Biochemist: How does a minibinder cover hydrophobic patches on helices while accommodating the charged side chains around them? That is the problem posed by biotin-independent malonate decarboxylase subunit beta.

The target sequence is MMAATTKTSAQSWYEASARQRIEALADAGSFHEFIGPEQRETSPHLAIFDLPQQFDDGIVIGRCRLDGASVLVAAQEGRFMGGAFGEVHGAKLTGLLRAARALDLDVLILFDTGGVRLQEANAGELAIAEIMRAVIEARQAGVRVIGLIGGRAGCYGGGSLIAGTCSSLIVSEHGRISVSGPEVIETNKGVEEFDSRDRALVWRTMGGKHRYLIGGADIFVDDEALAFRQAAIEARRIERRYDLATLEAEQKRLERRLERFGKAEDAVEIWQTIGIGAPTEIPGLPTDEFLRRTADKREDADDAR

The starting binder is MFNFFFLQKIGKGLVLVIFRESPEEAYKFLNGVSLVYIQSEEELEKVLKFLREKFGYSEEELEEIKNFYYS

The two are predicted to dock like this:
Amino acid sequence: MMAATTKTSAQSWYEASARQRIEALADAGSFHEFIGPEQRETSPHLAIFDLPQQFDDGIVIGRCRLDGASVLVAAQEGRFMGGAFGEVHGAKLTGLLRAARALDLDVLILFDTGGVRLQEANAGELAIAEIMRAVIEARQAGVRVIGLIGGRAGCYGGGSLIAGTCSSLIVSEHGRISVSGPEVIETNKGVEEFDSRDRALVWRTMGGKHRYLIGGADIFVDDEALAFRQAAIEARRIERRYDLATLEAEQKRLERRLERFGKAEDAVEIWQTIGIGAPTEIPGLPTDEFLRRTADKREDADDAR
Amino acid sequence: MFNFFFLQKIGKGLVLVIFRESPEEAYKFLNGVSLVYIQSEEELEKVLKFLREKFGYSEEELEEIKNFYYS
Repeated sequence: MMAATTKTSAQSWYEASARQRIEALADAGSFHEFIGPEQRETSPHLAIFDLPQQFDDGIVIGRCRLDGASVLVAAQEGRFMGGAFGEVHGAKLTGLLRAARALDLDVLILFDTGGVRLQEANAGELAIAEIMRAVIEARQAGVRVIGLIGGRAGCYGGGSLIAGTCSSLIVSEHGRISVSGPEVIETNKGVEEFDSRDRALVWRTMGGKHRYLIGGADIFVDDEALAFRQAAIEARRIERRYDLATLEAEQKRLERRLERFGKAEDAVEIWQTIGIGAPTEIPGLPTDEFLRRTADKREDADDAR
Repeated sequence: MFNFFFLQKIGKGLVLVIFRESPEEAYKFLNGVSLVYIQSEEELEKVLKFLREKFGYSEEELEEIKNFYYS
């Protein structure tokens, strides 16, 4: 019996560690970690960071090449405290974003986070605010900040706020994005309306297919590191505006959503309303079939990017 | 309701970052962080009117934004 040898933990984005994801994204041999055991030998940019970084604190930051172009990269490790933000974790990301602005280099943020650490709540919340300010400053200077979301911890709480300020977002099916986690939603609505233990409900509501279809993410990819790499290369070409016309378009989008979907109780109803045939099949579709069947419908949902 | 904003001066303008996610509805479809760069008093007044009428911002919140623009 032949084994399925093309699917390993190193190939799956969902199953990979932060460092494995960076290795898969970066051009071979090009990654140089900041504030690691070898940082002083490989990084001329250490003077930009204010803190001595003797440990990774659940986030790996550095420089690599992506299809020949220099970029900065940050990857959260969901295996460490669920990828939750603390003071050092947040300072590393803020410092990377400030370096990116100073060097005029694009940034890849590989999200994998449940939010802010309970143990460091005040510092973690301040970190979220500082990171968002740094993203905005970088983007206004012409730097693209690209979010990649498909890890086991998802992108929740303050992580979802930061993701919302990115230039573009790349998701796989596993890329769950929400400020409120499933348990919070259950508490607010009651288990009969939203059962946080119903995995199929959580994934079709917060997951990458739904987020892509409603315009919350820009690029949808398979759960494969190579697919995320190719999407990251493409995402560097995405430009966004912050002008009044964009705000007006976003408001029109939201008014349309409220009119069309405001009474929907399930993502399946929304998919049917936007014209997707056999919408209950969407969660089970392979990526290429999903993209093929939904291409025209996604383009109708919102193009105010 | 988790409806808040950031204000940030950049160059000669103001960037307003609006987070509008409501726990009750945002998990389904009303997911948004909006950014707008305000470069004139005319744009400011349009945005303030927009926030009052469409997002339900209080006069206190609107005054905060206005004061920050002129600071």

Structural biologist: Every structure and change in binding here is a prediction, not a measurement. Each step compares replacements in the binder against the incumbent, the best design so far.

Biochemist: What happens with K28->P in a loop and V33->N in strand 3?

Structural biologist: The pair is predicted to impair binding, so the incumbent stays. K28 hydrogen-bonds to target H210 and A264, and V33 rests against target G164. The variant cannot be placed reliably, but proline lacks a backbone NH, and asparagine may be too polar there.

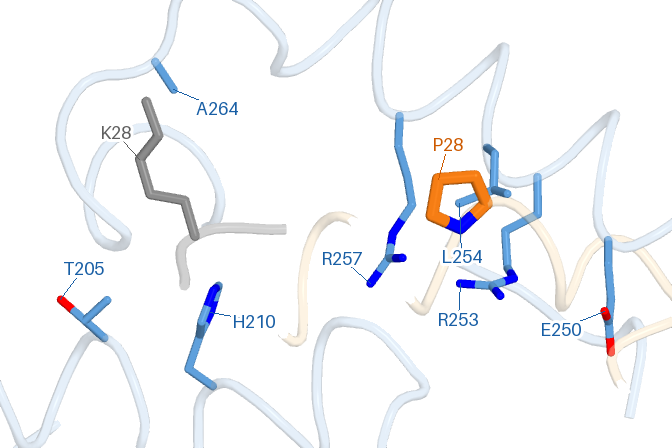
K28->P is overlaid on the earlier pose near target H210 and A264, with the old side chain gray, the new orange and target residues blue. Dashes in these pictures mark polar contacts in a single prediction; the text goes by what most predictions agree on, which may be fewer bonds.

Biochemist: And I10->T in a loop with V15->A in strand 2?

Structural biologist: Predicted binding is essentially unchanged, and the incumbent remains. Both original residues lie against target I136 and Q140, a patch their smaller successors only graze. The contacts don't explain why this costs so little.

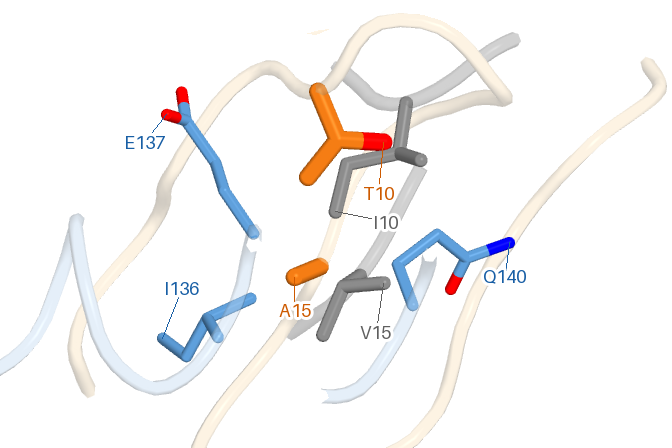
I10->T and V15->A appear beside target I136, E137 and Q140.

Biochemist: What about R20->K in strand 2 and Y27->K in the following loop?

Structural biologist: This is expected to be a weaker binder and is dropped. R20 touches target L254, while Y27 nestles among target I185, K189, F194 and T205. The new pose is uncertain, though lysine plausibly fills a ring's space poorly.

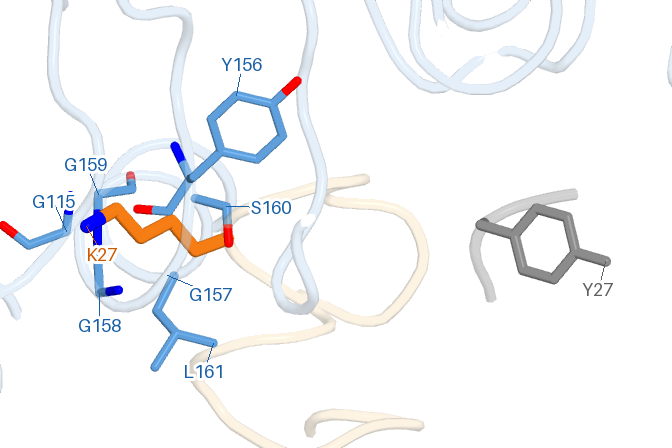
Y27->K is overlaid on the earlier pose near target Y156, S160 and L161.

Biochemist: Suppose loop E25->G accompanies Y37->S in strand 3?

Structural biologist: That is predicted to improve binding and becomes the incumbent. Serine gives up ring packing on target Y242 but keeps their backbone hydrogen bond. E25 only brushes target K189, and glycine may let the loop relax. Binder I18 and F50 gain packing on target L247 and L244, respectively.

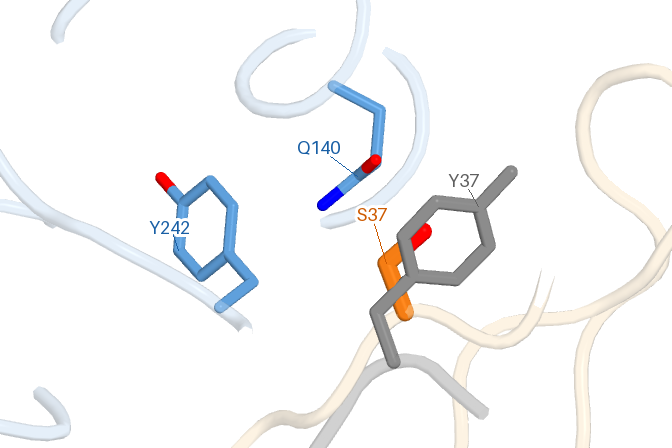
Y37->S is shown with target Q140 and Y242.

Biochemist: How do Y27->F and strand 3's S34->G fare?

Structural biologist: They are predicted to impair binding, and neither is kept. The ring leaves target I185, K189 and T205 for A264, E265, D266 and I270, suggesting that the hydroxyl helps position it. Residue 34 makes only glancing contact either way.

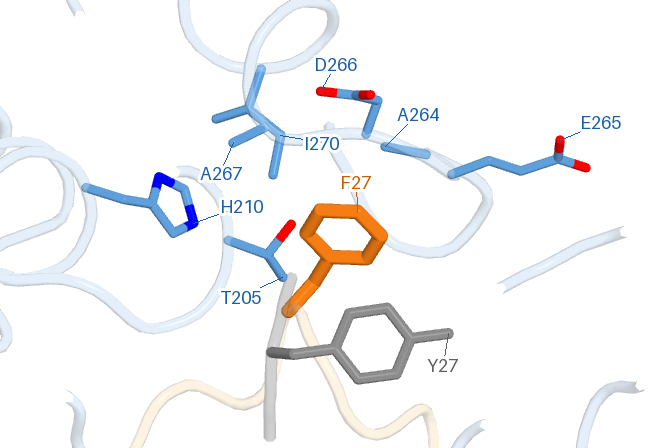
Y27->F appears with target T205, A264, E265, D266 and I270.

Biochemist: What of K54->R and F55->L in the binder's helix?

Structural biologist: The result is expected to be a stronger binder and takes over as incumbent. K54 has no stable partner, whereas arginine's longer reach and broad charged group allow a salt bridge to target E255. Leucine preserves phenylalanine's contact with target Q251.

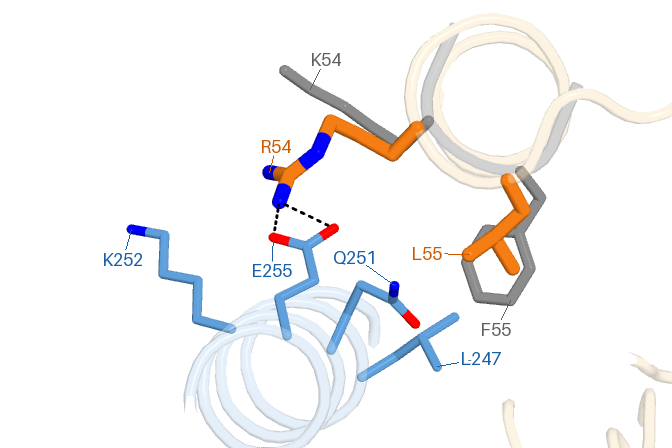
K54->R and F55->L are drawn with target L247, Q251, K252 and E255.

Biochemist: And L35->K in strand 3 with R54->F?

Structural biologist: They are predicted to impair binding severely, so the incumbent stands. No dependable pose emerges. Presumably lysine brings charge to where L35 meets target I136 and Y242, while phenylalanine cannot form the salt bridge to target E255.

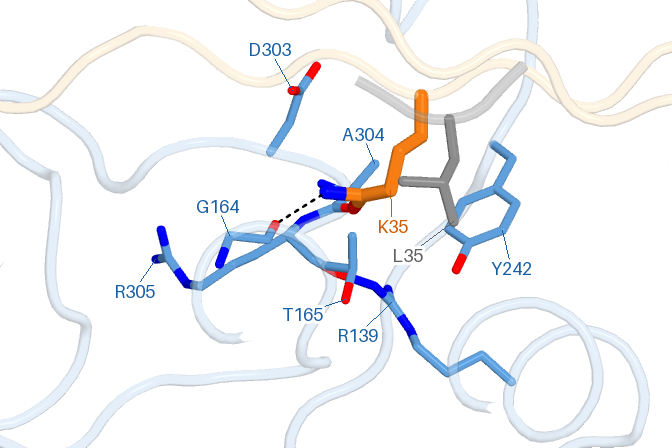
L35->K is shown near target R139, Y242 and A304.

Biochemist: What follows from F6->L in strand 1 and loop L30->I?

Structural biologist: A weaker binder is expected, and both are discarded. The smaller residue 6 keeps target M132 and R133 but loses I136. Residue 30 moves from target I177 to R257 and F261, and binder Q8 loses its hydrogen bond to the target's R133 backbone.

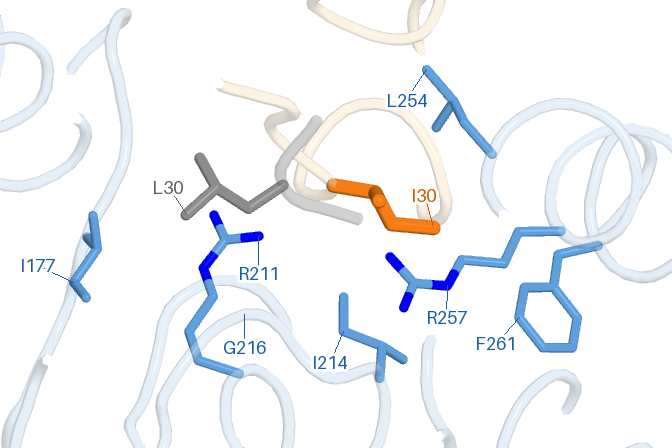
L30->I appears among target I177, R257 and F261.

Biochemist: How about F4->W in strand 1 with V33->Y?

Structural biologist: This step is predicted to impair binding and is not retained. Both larger rings gain packing on target L161, but binder F19 loses target M132 and T165. The added bulk may displace an already well-seated neighbor.

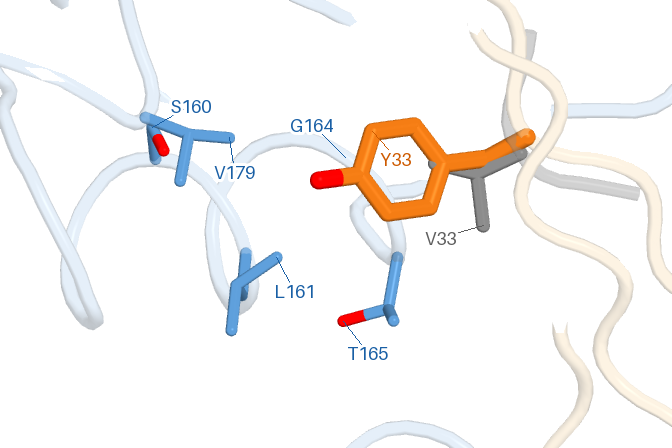
V33->Y is drawn beside target L161, G164 and T165.

Biochemist: And Q8->E in strand 1 with R20->M?

Structural biologist: That is expected to be a much weaker binder, leaving the incumbent in place. Glutamate gains a salt bridge to target R133, yet the hydrogen bonds from binder Q8 and L7 to that residue disappear. Unlike glutamine, its side chain cannot donate to a backbone carbonyl. Methionine still touches target L254 but loses arginine's hydrogen bond to target Q251.

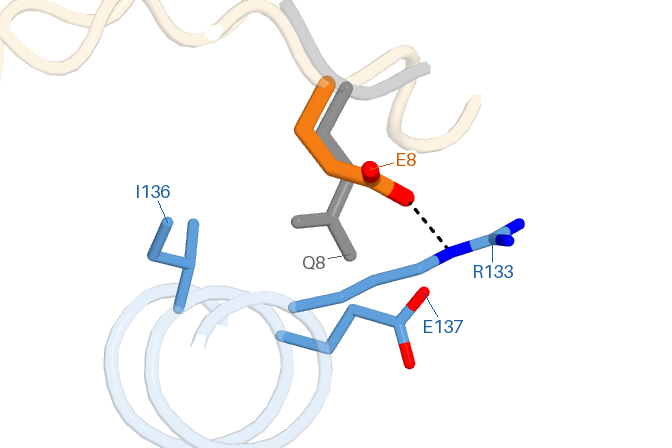
Q8->E is shown with target R133, I136 and E137.

Biochemist: What about R20->H, loop F29->L and strand 3's N31->T?

Structural biologist: Together they are predicted to impair binding and are set aside. Histidine also loses the bond to target Q251. Residue 29 shifts from target I214 and L258 to T205, H210, D266 and I270, while the previously unengaged position 31 gains only faint contacts.

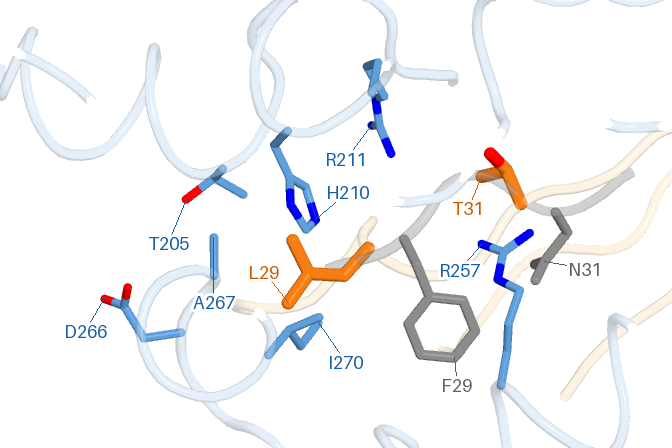
F29->L and N31->T appear near target H210, R211, R257 and I270.

Biochemist: And F29->L paired with L30->G?

Structural biologist: This pairing is predicted to improve binding, making a new incumbent. L29 lies against target R257, L258 and F261, and its backbone hydrogen-bonds to R257. Glycine gives up target I177, but its flexibility may permit this fit. The same leucine thus settles differently depending on its company.

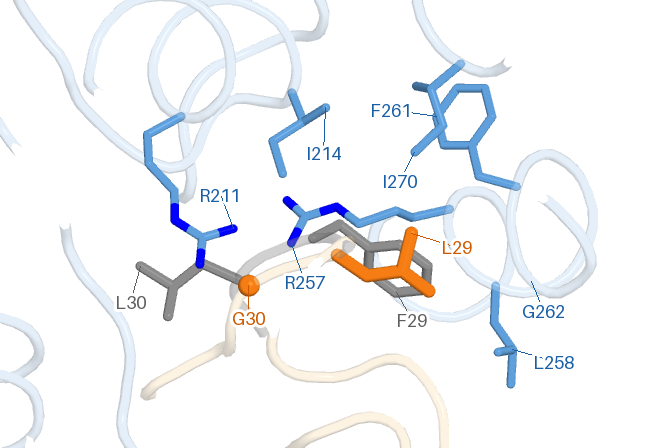
F29->L and L30->G are drawn with target I214, R257, L258 and F261.

Biochemist: What do N31->R and S37->Y do?

Structural biologist: They are expected to give a weaker binder, so neither carries forward. Where asparagine hardly engages, arginine forms a salt bridge with target D218 but approaches the positive target R240. Tyrosine keeps the backbone bond and adds packing on target Q140. Repulsion, and binder Y27 losing target I185 and F194, may outweigh those gains.

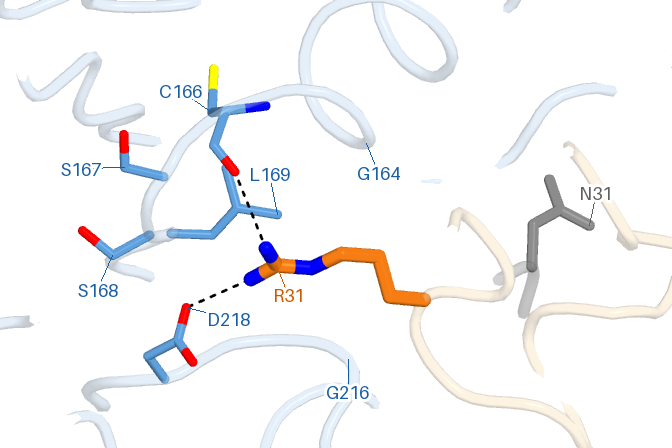
N31->R is shown near target C166, L169 and D218, with the old binder overlaid on the new pose.

Biochemist: How does Q8->K with R20->K fare?

Structural biologist: It is predicted to impair binding greatly, and the incumbent holds. Without a trustworthy pose, I can only infer that lysines reproduce neither Q8's hydrogen bonds to target R133 and E137 nor R20's to target Q251.

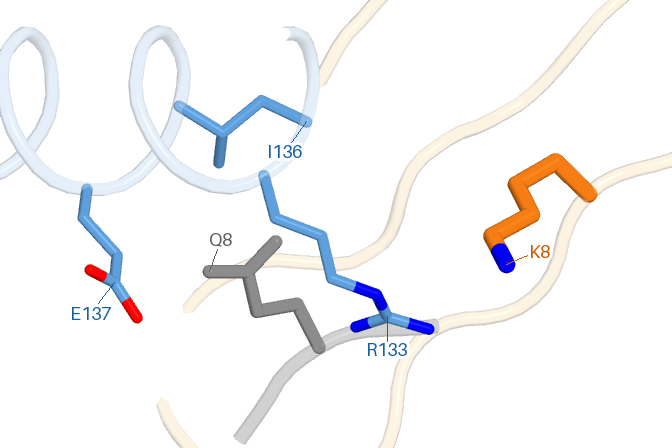
Q8->K is overlaid on the earlier pose beside target R133, I136 and E137.

Biochemist: And loop replacements A26->N and K28->V, with G32->D in strand 3?

Structural biologist: These are predicted to improve binding, and all are kept. Where alanine only skims target R211, asparagine hydrogen-bonds to the target's G262 backbone. Valine retains the backbone bond to target H210, adds one to R211, and fits against A264, D266 and I270. Aspartate turns a marginal contact into salt bridges with target R253 and R257, perhaps offsetting repulsion from nearby E250.

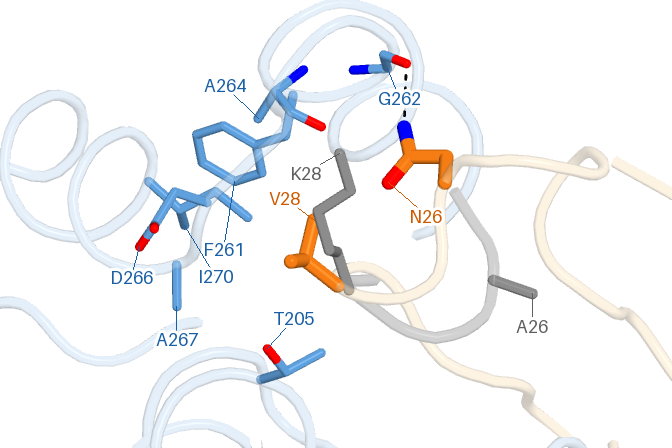
K28->V and A26->N appear with target G262, A264, D266 and I270.

Biochemist: Which design is best overall?

Structural biologist: This incumbent, which is expected to be a far stronger binder than the start and has a confidently modelled interface. It carries E25->G, A26->N, K28->V, F29->L, L30->G, G32->D, Y37->S, K54->R and F55->L.

Its sequence is MFNFFFLQKIGKGLVLVIFRESPEGNYVLGNDVSLVSIQSEEELEKVLKFLRERLGYSEEELEEIKNFYYS

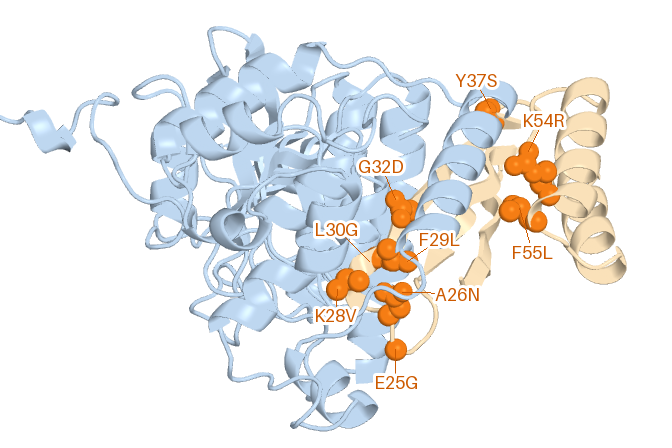
The final complex shows the target pale blue, the binder pale orange and side chains that differ from the start as orange spheres.

Biochemist: So what does this target want?

Structural biologist: Replacements come in groups, so individual credit is inferred. The predictions favor hydrophobic binder residues at 6, 19 and 35 against target M132, L161 and I136, and at 50 against target L244 and L247. They favor hydrogen bonding through binder Q8, R20, N26 and Y27, with D32 and R54 facing opposite charges. The binder's loop suits aliphatic residues at 28 and 29 and glycines at 25 and 30, while serine suffices at 37. They disfavor charge at 8, 31 or 35, larger rings at 4 and 33, proline at 28, and giving up R20 or Y27.